# Fitting a minibinder to a Burkholderia integrase

How does a small protein cover a patch of nonpolar side chains when charged groups and exposed backbone lie all around it? Burying the former is favorable, but burying the latter costs them their water unless the binder supplies a partner. This is the problem posed by a site on a site-specific integrase from Burkholderia, approached here with a 63-residue minibinder. All structures and binding effects below are computed, and none is measured.

Target sequence, possibly a single domain: MKFVRKPKGGTPRERVVSFDEEQRLYEGGAKLRNKLLCPAIEWAILSCMRQGEQFSMTWPNVNFEQRFVFLPMTKNGTARRVPMSLRMMEILGALTQRESDLVWEGLSIFAVQHAFRKLAASVDVIDAHWHDLRHTGVTRLLSKGLNPLEVARISGHRAVQMLFRYYHPSATDLAKKMDD

Starting binder: MSREERRMQRDLYFVGTLALRHGVEQSFSVAEDYLKAGTLSPDDYEIVKKGLKEVEREEKEEQ

The binder lays helix 1 across target W59, F64, L86, M89 and E90. Helix 2 contributes Y34, and the following loop runs alongside target A94 and T96. Each design mutates the best binder so far, called the template, and is compared with it.

## Outlying positions on helices 1 and 2

How does Q9→N look for binding?

Prediction: Poor; binding deteriorates. The mutation shortens an amide side chain on helix 1, and neither version touches the target steadily. Elsewhere, binder R21 stops packing against target E90. Asparagine generally suits helices less well than glutamine, so the effect may be indirect. The starting binder remains the template.

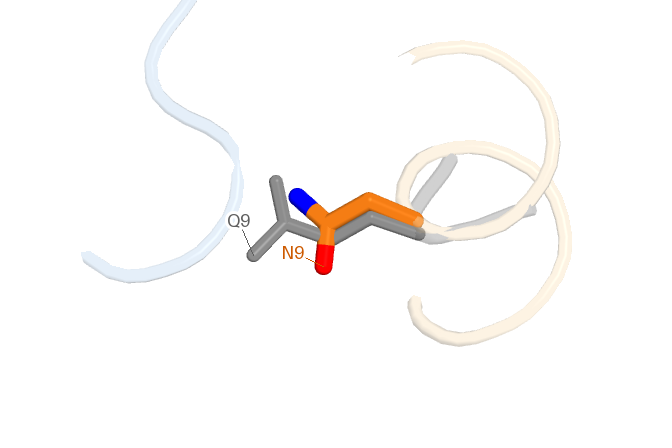
Q9→N, with no target residue near enough to draw; close-ups show the old side chain in gray, the new in orange and target residues in blue. Dashes in these pictures mark polar contacts in a single prediction; the text goes by what most predictions agree on, which may be fewer bonds.

What does Q26→R do to binding?

Prediction: It impairs binding. This helix 2 position gains a positive charge but has no lasting target contact before or after. Binder R21 again loses its packing on target E90, though the contacts do not reveal why. Q26 stays.

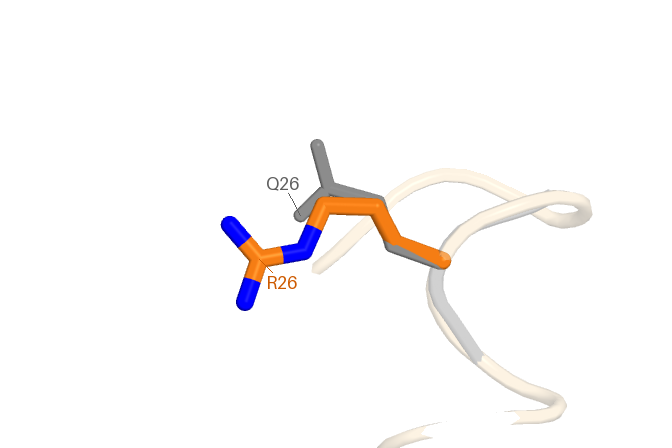
Q26→R, with no target residue close enough to appear.

## Contacts across the binding face

True or false: combining R3→Q, Y34→I and A37→E strengthens binding?

Prediction: False; binding gets much weaker, and no reliable bound arrangement emerges. In the template, R3 on helix 1 forms a salt bridge with target D101 and a hydrogen bond to the E99 backbone. Y34 hydrogen-bonds to target R87 and E90, while nearby A37 only grazes target K35. Glutamine lacks the charge for the salt bridge and isoleucine lacks the hydroxyl, so either loss could matter. The mutations cannot be judged separately, and none is kept.

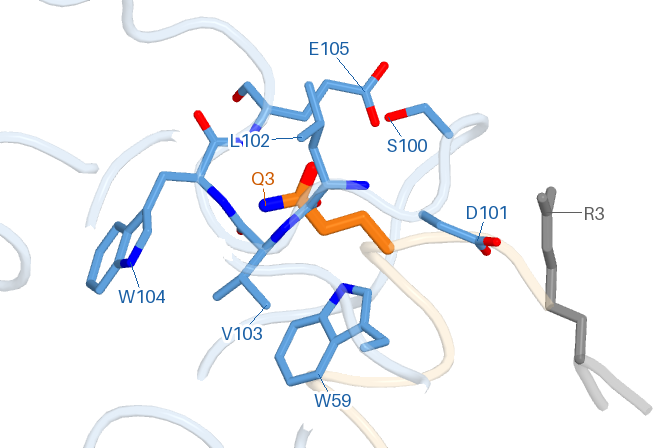
R3→Q laid onto the template's pose, near target W59, S100, D101 and W104.

How does the set R3→K, Y13→R and L40→T look for binding?

Prediction: Very poor; binding deteriorates sharply, leaving the binder's placement uncertain. Lysine keeps the charge of R3 but offers fewer hydrogen-bonding options. Arginine replaces a helix 1 ring that rests on target F64 and E65. Threonine puts a short, branched side chain in the loop where L40 packs on target A94. Any of these could contribute, and the template is unchanged.

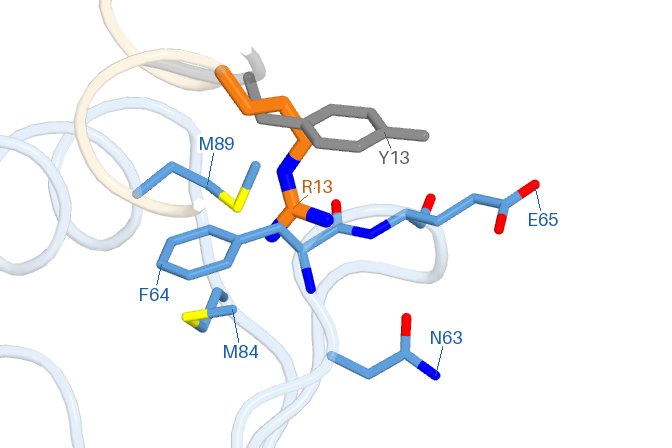
Y13→R overlaid on the template's pose, beside target F64, E65 and M89.

What do F14→L, A37→G and L40→Q together do to binding?

Prediction: They impair it severely, and the model finds no convincing complex. F14 on helix 1 covers target E90, G93 and A94 in the template, and leucine is a smaller nonpolar substitute. Glycine may loosen helix 2, while glutamine makes the loop's contact with target A94 polar. No single mutation can be blamed, and the set is dropped.

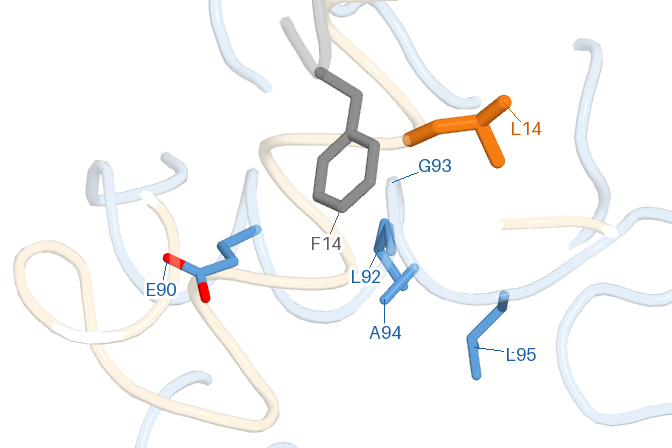
F14→L placed on the template's pose, facing target E90, G93 and A94.

True or false: E32→R strengthens binding to the target?

Prediction: False; binding gets far weaker, with no dependable pose. E32 on helix 2 makes no steady target contact, so a lost interface bond does not explain this. Reversing its charge might disturb the binder's own fold or its overall electrostatics. E32 is retained.

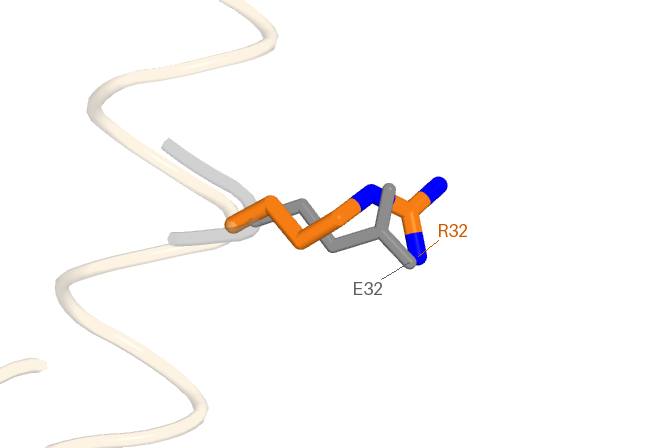
E32→R superimposed on the template's pose, with no target residue within drawing range.

## Helix 1 and the flanking helices

How does T17→F look for binding?

Prediction: Very poor; binding falls off steeply and the pose becomes unreliable. T17 sits in the middle of the helix 1 face, against target L86, M89 and E90. Although that surface is partly nonpolar, a phenyl ring probably needs more room than it offers. Threonine stays.

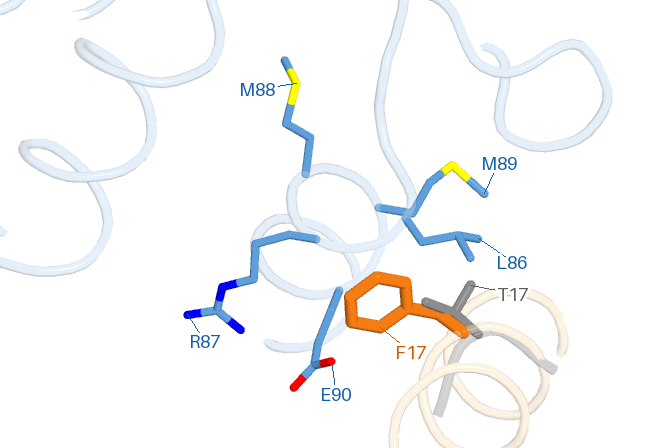
T17→F laid onto the template's pose, against target L86, M89 and E90.

What do Y13→I, L20→V and D44→E do to binding?

Prediction: They weaken it greatly, and no trustworthy complex forms. In the template, Y13 rests on target F64 and E65, L20 touches target L86, and D44 on helix 3 hydrogen-bonds to target T96. Isoleucine and valine branch close to the backbone and reach less far, while glutamate moves the acid outward. Poorer fit is plausible at each position, but their shares are unknown. All are discarded.

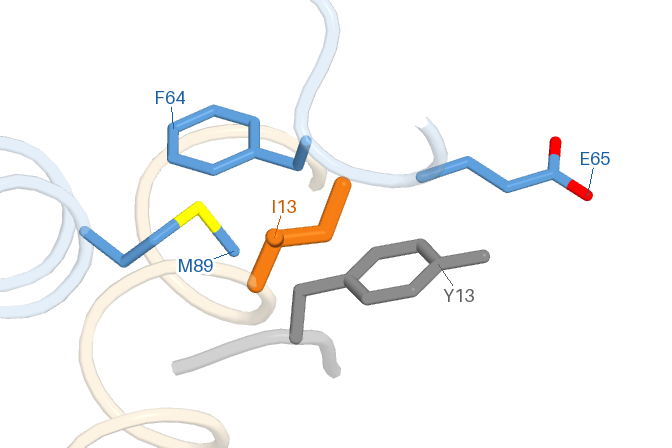
Y13→I overlaid on the template's pose, near target F64, E65 and M89.

True or false: Q9→N, F14→L and E62→R together strengthen binding?

Prediction: True, binding improves. L14 keeps the packing on target E90 and G93 but gives up A94 in this model. Binder Y13 gains contact with target M89, while R21 loses its packing on E90. Neither position 9 nor position 62, on helix 3, touches the target steadily.

A smaller residue at 14 may let helix 1 settle differently, but no design tests it alone. Q9→N was unfavorable by itself and F14→L appeared in an unfavorable set, so the gain belongs to this combination. It becomes the template.

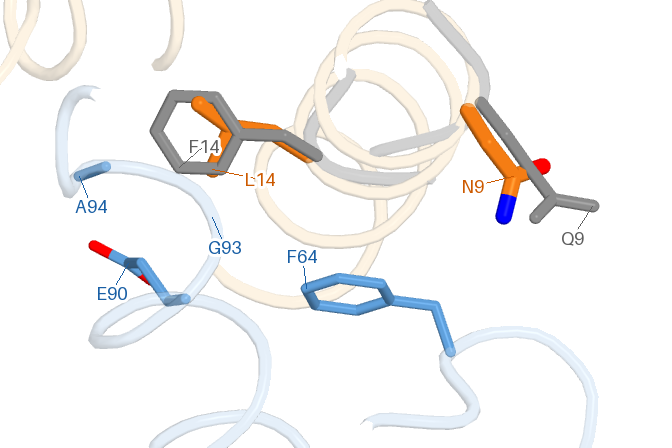
F14→L and Q9→N, shown with target F64, E90, G93 and A94.

How does R6→L look for binding?

Prediction: Promising; binding improves. In the current template, R6 on helix 1 packs on target P60 and forms a salt bridge with D101. Leucine keeps only the P60 contact. Binder D44 gains a hydrogen bond to target T96, while R3 loses packing on target E99 and R10 loses its contacts with target L95 and Q97.

A compact nonpolar side chain may suit the proline ring well enough to outweigh an exposed salt bridge, especially with binder R3 available to pair with D101. L6 is carried forward.

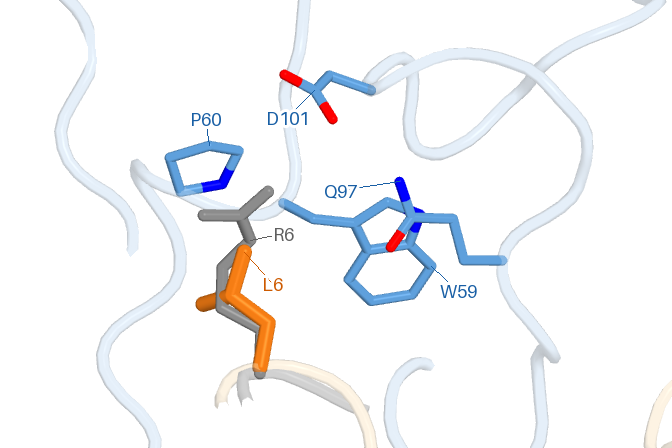
R6→L beside target W59, P60, Q97 and D101.

What does Q26→R do to binding on this template?

Prediction: It impairs binding severely. Position 26 still makes no steady contact. Binder R3 and R10 recover the contacts just lost, but T39 stops packing on target L95 and D44 loses its hydrogen bond to target T96. The hold around the binder's loop may matter more than those arginine contacts, though how position 26 influences it is unclear. Q26 stays again.

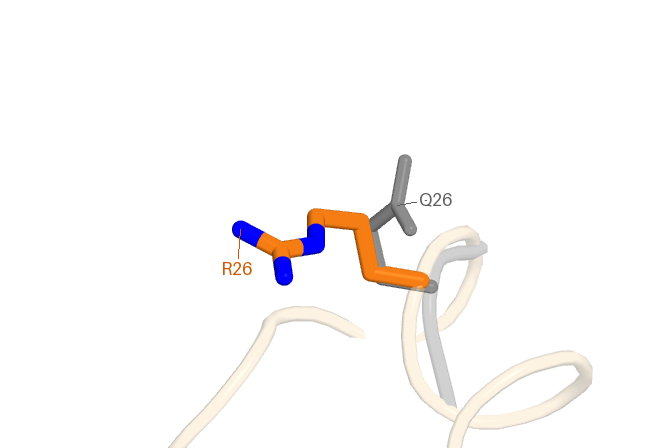
Q26→R, with no target residue near enough to show.

## Helix 1 and the loop after helix 2

True or false: Y13→H strengthens binding to the target?

Prediction: True, binding improves. Histidine packs on target F64 and E65 just as tyrosine does, and in the binder's loop S41 gains a hydrogen bond to target T96. A smaller, polar ring may suit a spot shared by an aromatic and an acidic residue. The earlier arginine and isoleucine lack a ring, which fits this reading, although both came with other mutations. H13 joins the template.

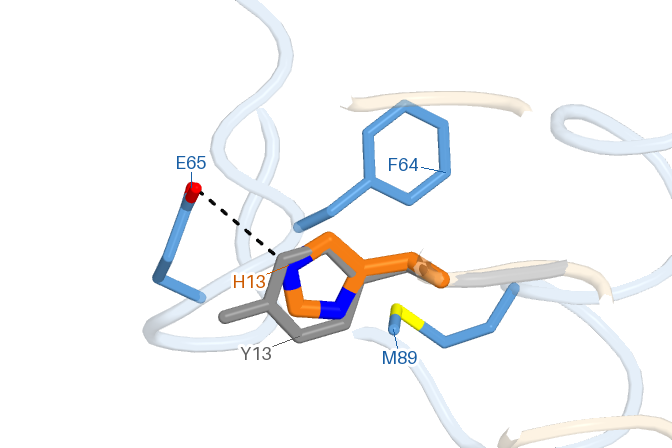
Y13→H next to target F64, E65 and M89.

How does the set R3→I, T17→S and L18→M look for binding?

Prediction: Very poor; binding deteriorates sharply, with no well-defined pose. Isoleucine cannot reproduce the salt bridge from R3 to target D101 or its hydrogen bonds to the E99 and S100 backbone. Serine removes a methyl group from the contact with target L86, M89 and E90. Methionine is more flexible than L18, which leans on target E90. These effects cannot be separated, and the template stands.

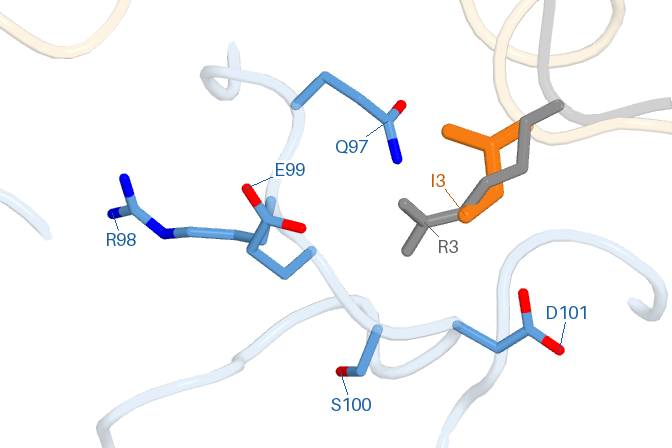
R3→I near the target stretch from Q97 to D101.

What do R3→Q, L14→Y and T39→F do to binding?

Prediction: They impair it greatly, and the binder has no credible placement. The charge at position 3 disappears again. Tyrosine adds bulk and a hydroxyl where the template's L14 meets target E90, G93 and A94. Phenylalanine replaces a loop threonine that packs on target K35 and L95 and hydrogen-bonds to the A94 and T96 backbone. Crowding and lost polar bonds are both possible causes. None of the mutations is adopted.

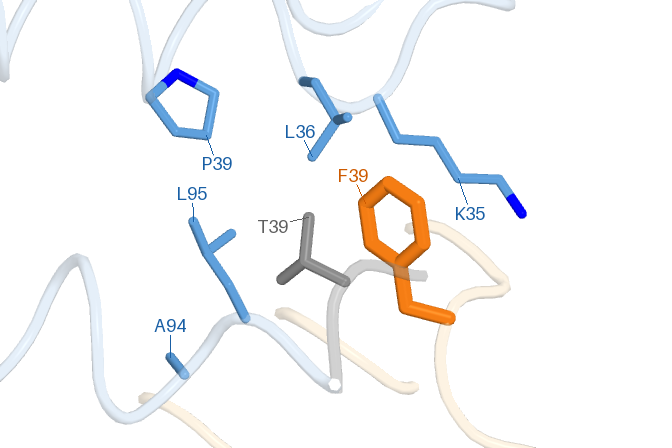
T39→F laid onto the template's pose, among target K35, L36, P39, A94 and L95.

True or false: L40→Y strengthens binding to the target?

Prediction: False; binding gets much weaker. Tyrosine still packs on target A94, but the backbone hydrogen bond between the two residues is gone. Binder L14 loses contact with A94, T39 with target L95, and S41 its hydrogen bond to target T96. New hydrogen bonds from R10 to the L95 backbone and from the T39 backbone to T96 apparently do not compensate. The ring probably nudges the loop out of position, so L40 stays.

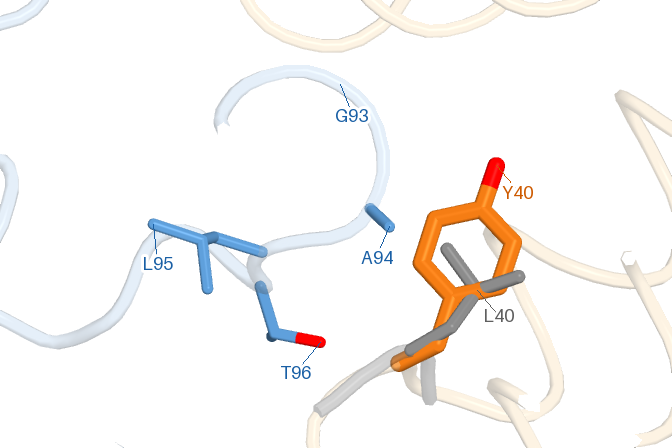
L40→Y alongside target G93, A94, L95 and T96.

## The assembled interface

The best design carries R6→L, Q9→N, Y13→H, F14→L and E62→R. It is predicted to bind far better than the starting binder, and its interface is modelled with confidence.

Final binder: MSREELRMNRDLHLVGTLALRHGVEQSFSVAEDYLKAGTLSPDDYEIVKKGLKEVEREEKERQ

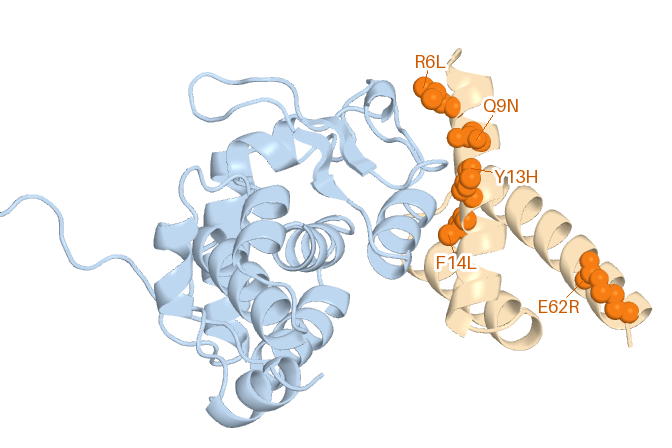
The final complex, with the target in pale blue, the binder in pale orange and side chains that differ from the start as orange spheres.

What does this target want from a binder?

Along helix 1, the predictions favor side chains of modest size: leucine at 6 against target P60, histidine at 13 against F64 and E65, and threonine rather than a large ring at 17 against L86, M89 and E90. Leucine at 14 has support only in combination. Binder R10, L18 and L20 complete the packing.

The favored designs also keep their polar partners. Binder R3 pairs with target D101, while R21, H22 and Y34 gather around target E90. Every design replacing R3 is predicted to bind far worse, though each has other mutations too. Binder T39, L40, S41 and D44 hold the target's A94 to T96 stretch, largely through hydrogen bonds.

The predictions argue against phenylalanine at 17, tyrosine at 40, and arginine at 26 or 32, even though positions 26 and 32 have no steady contact with the target in the templates.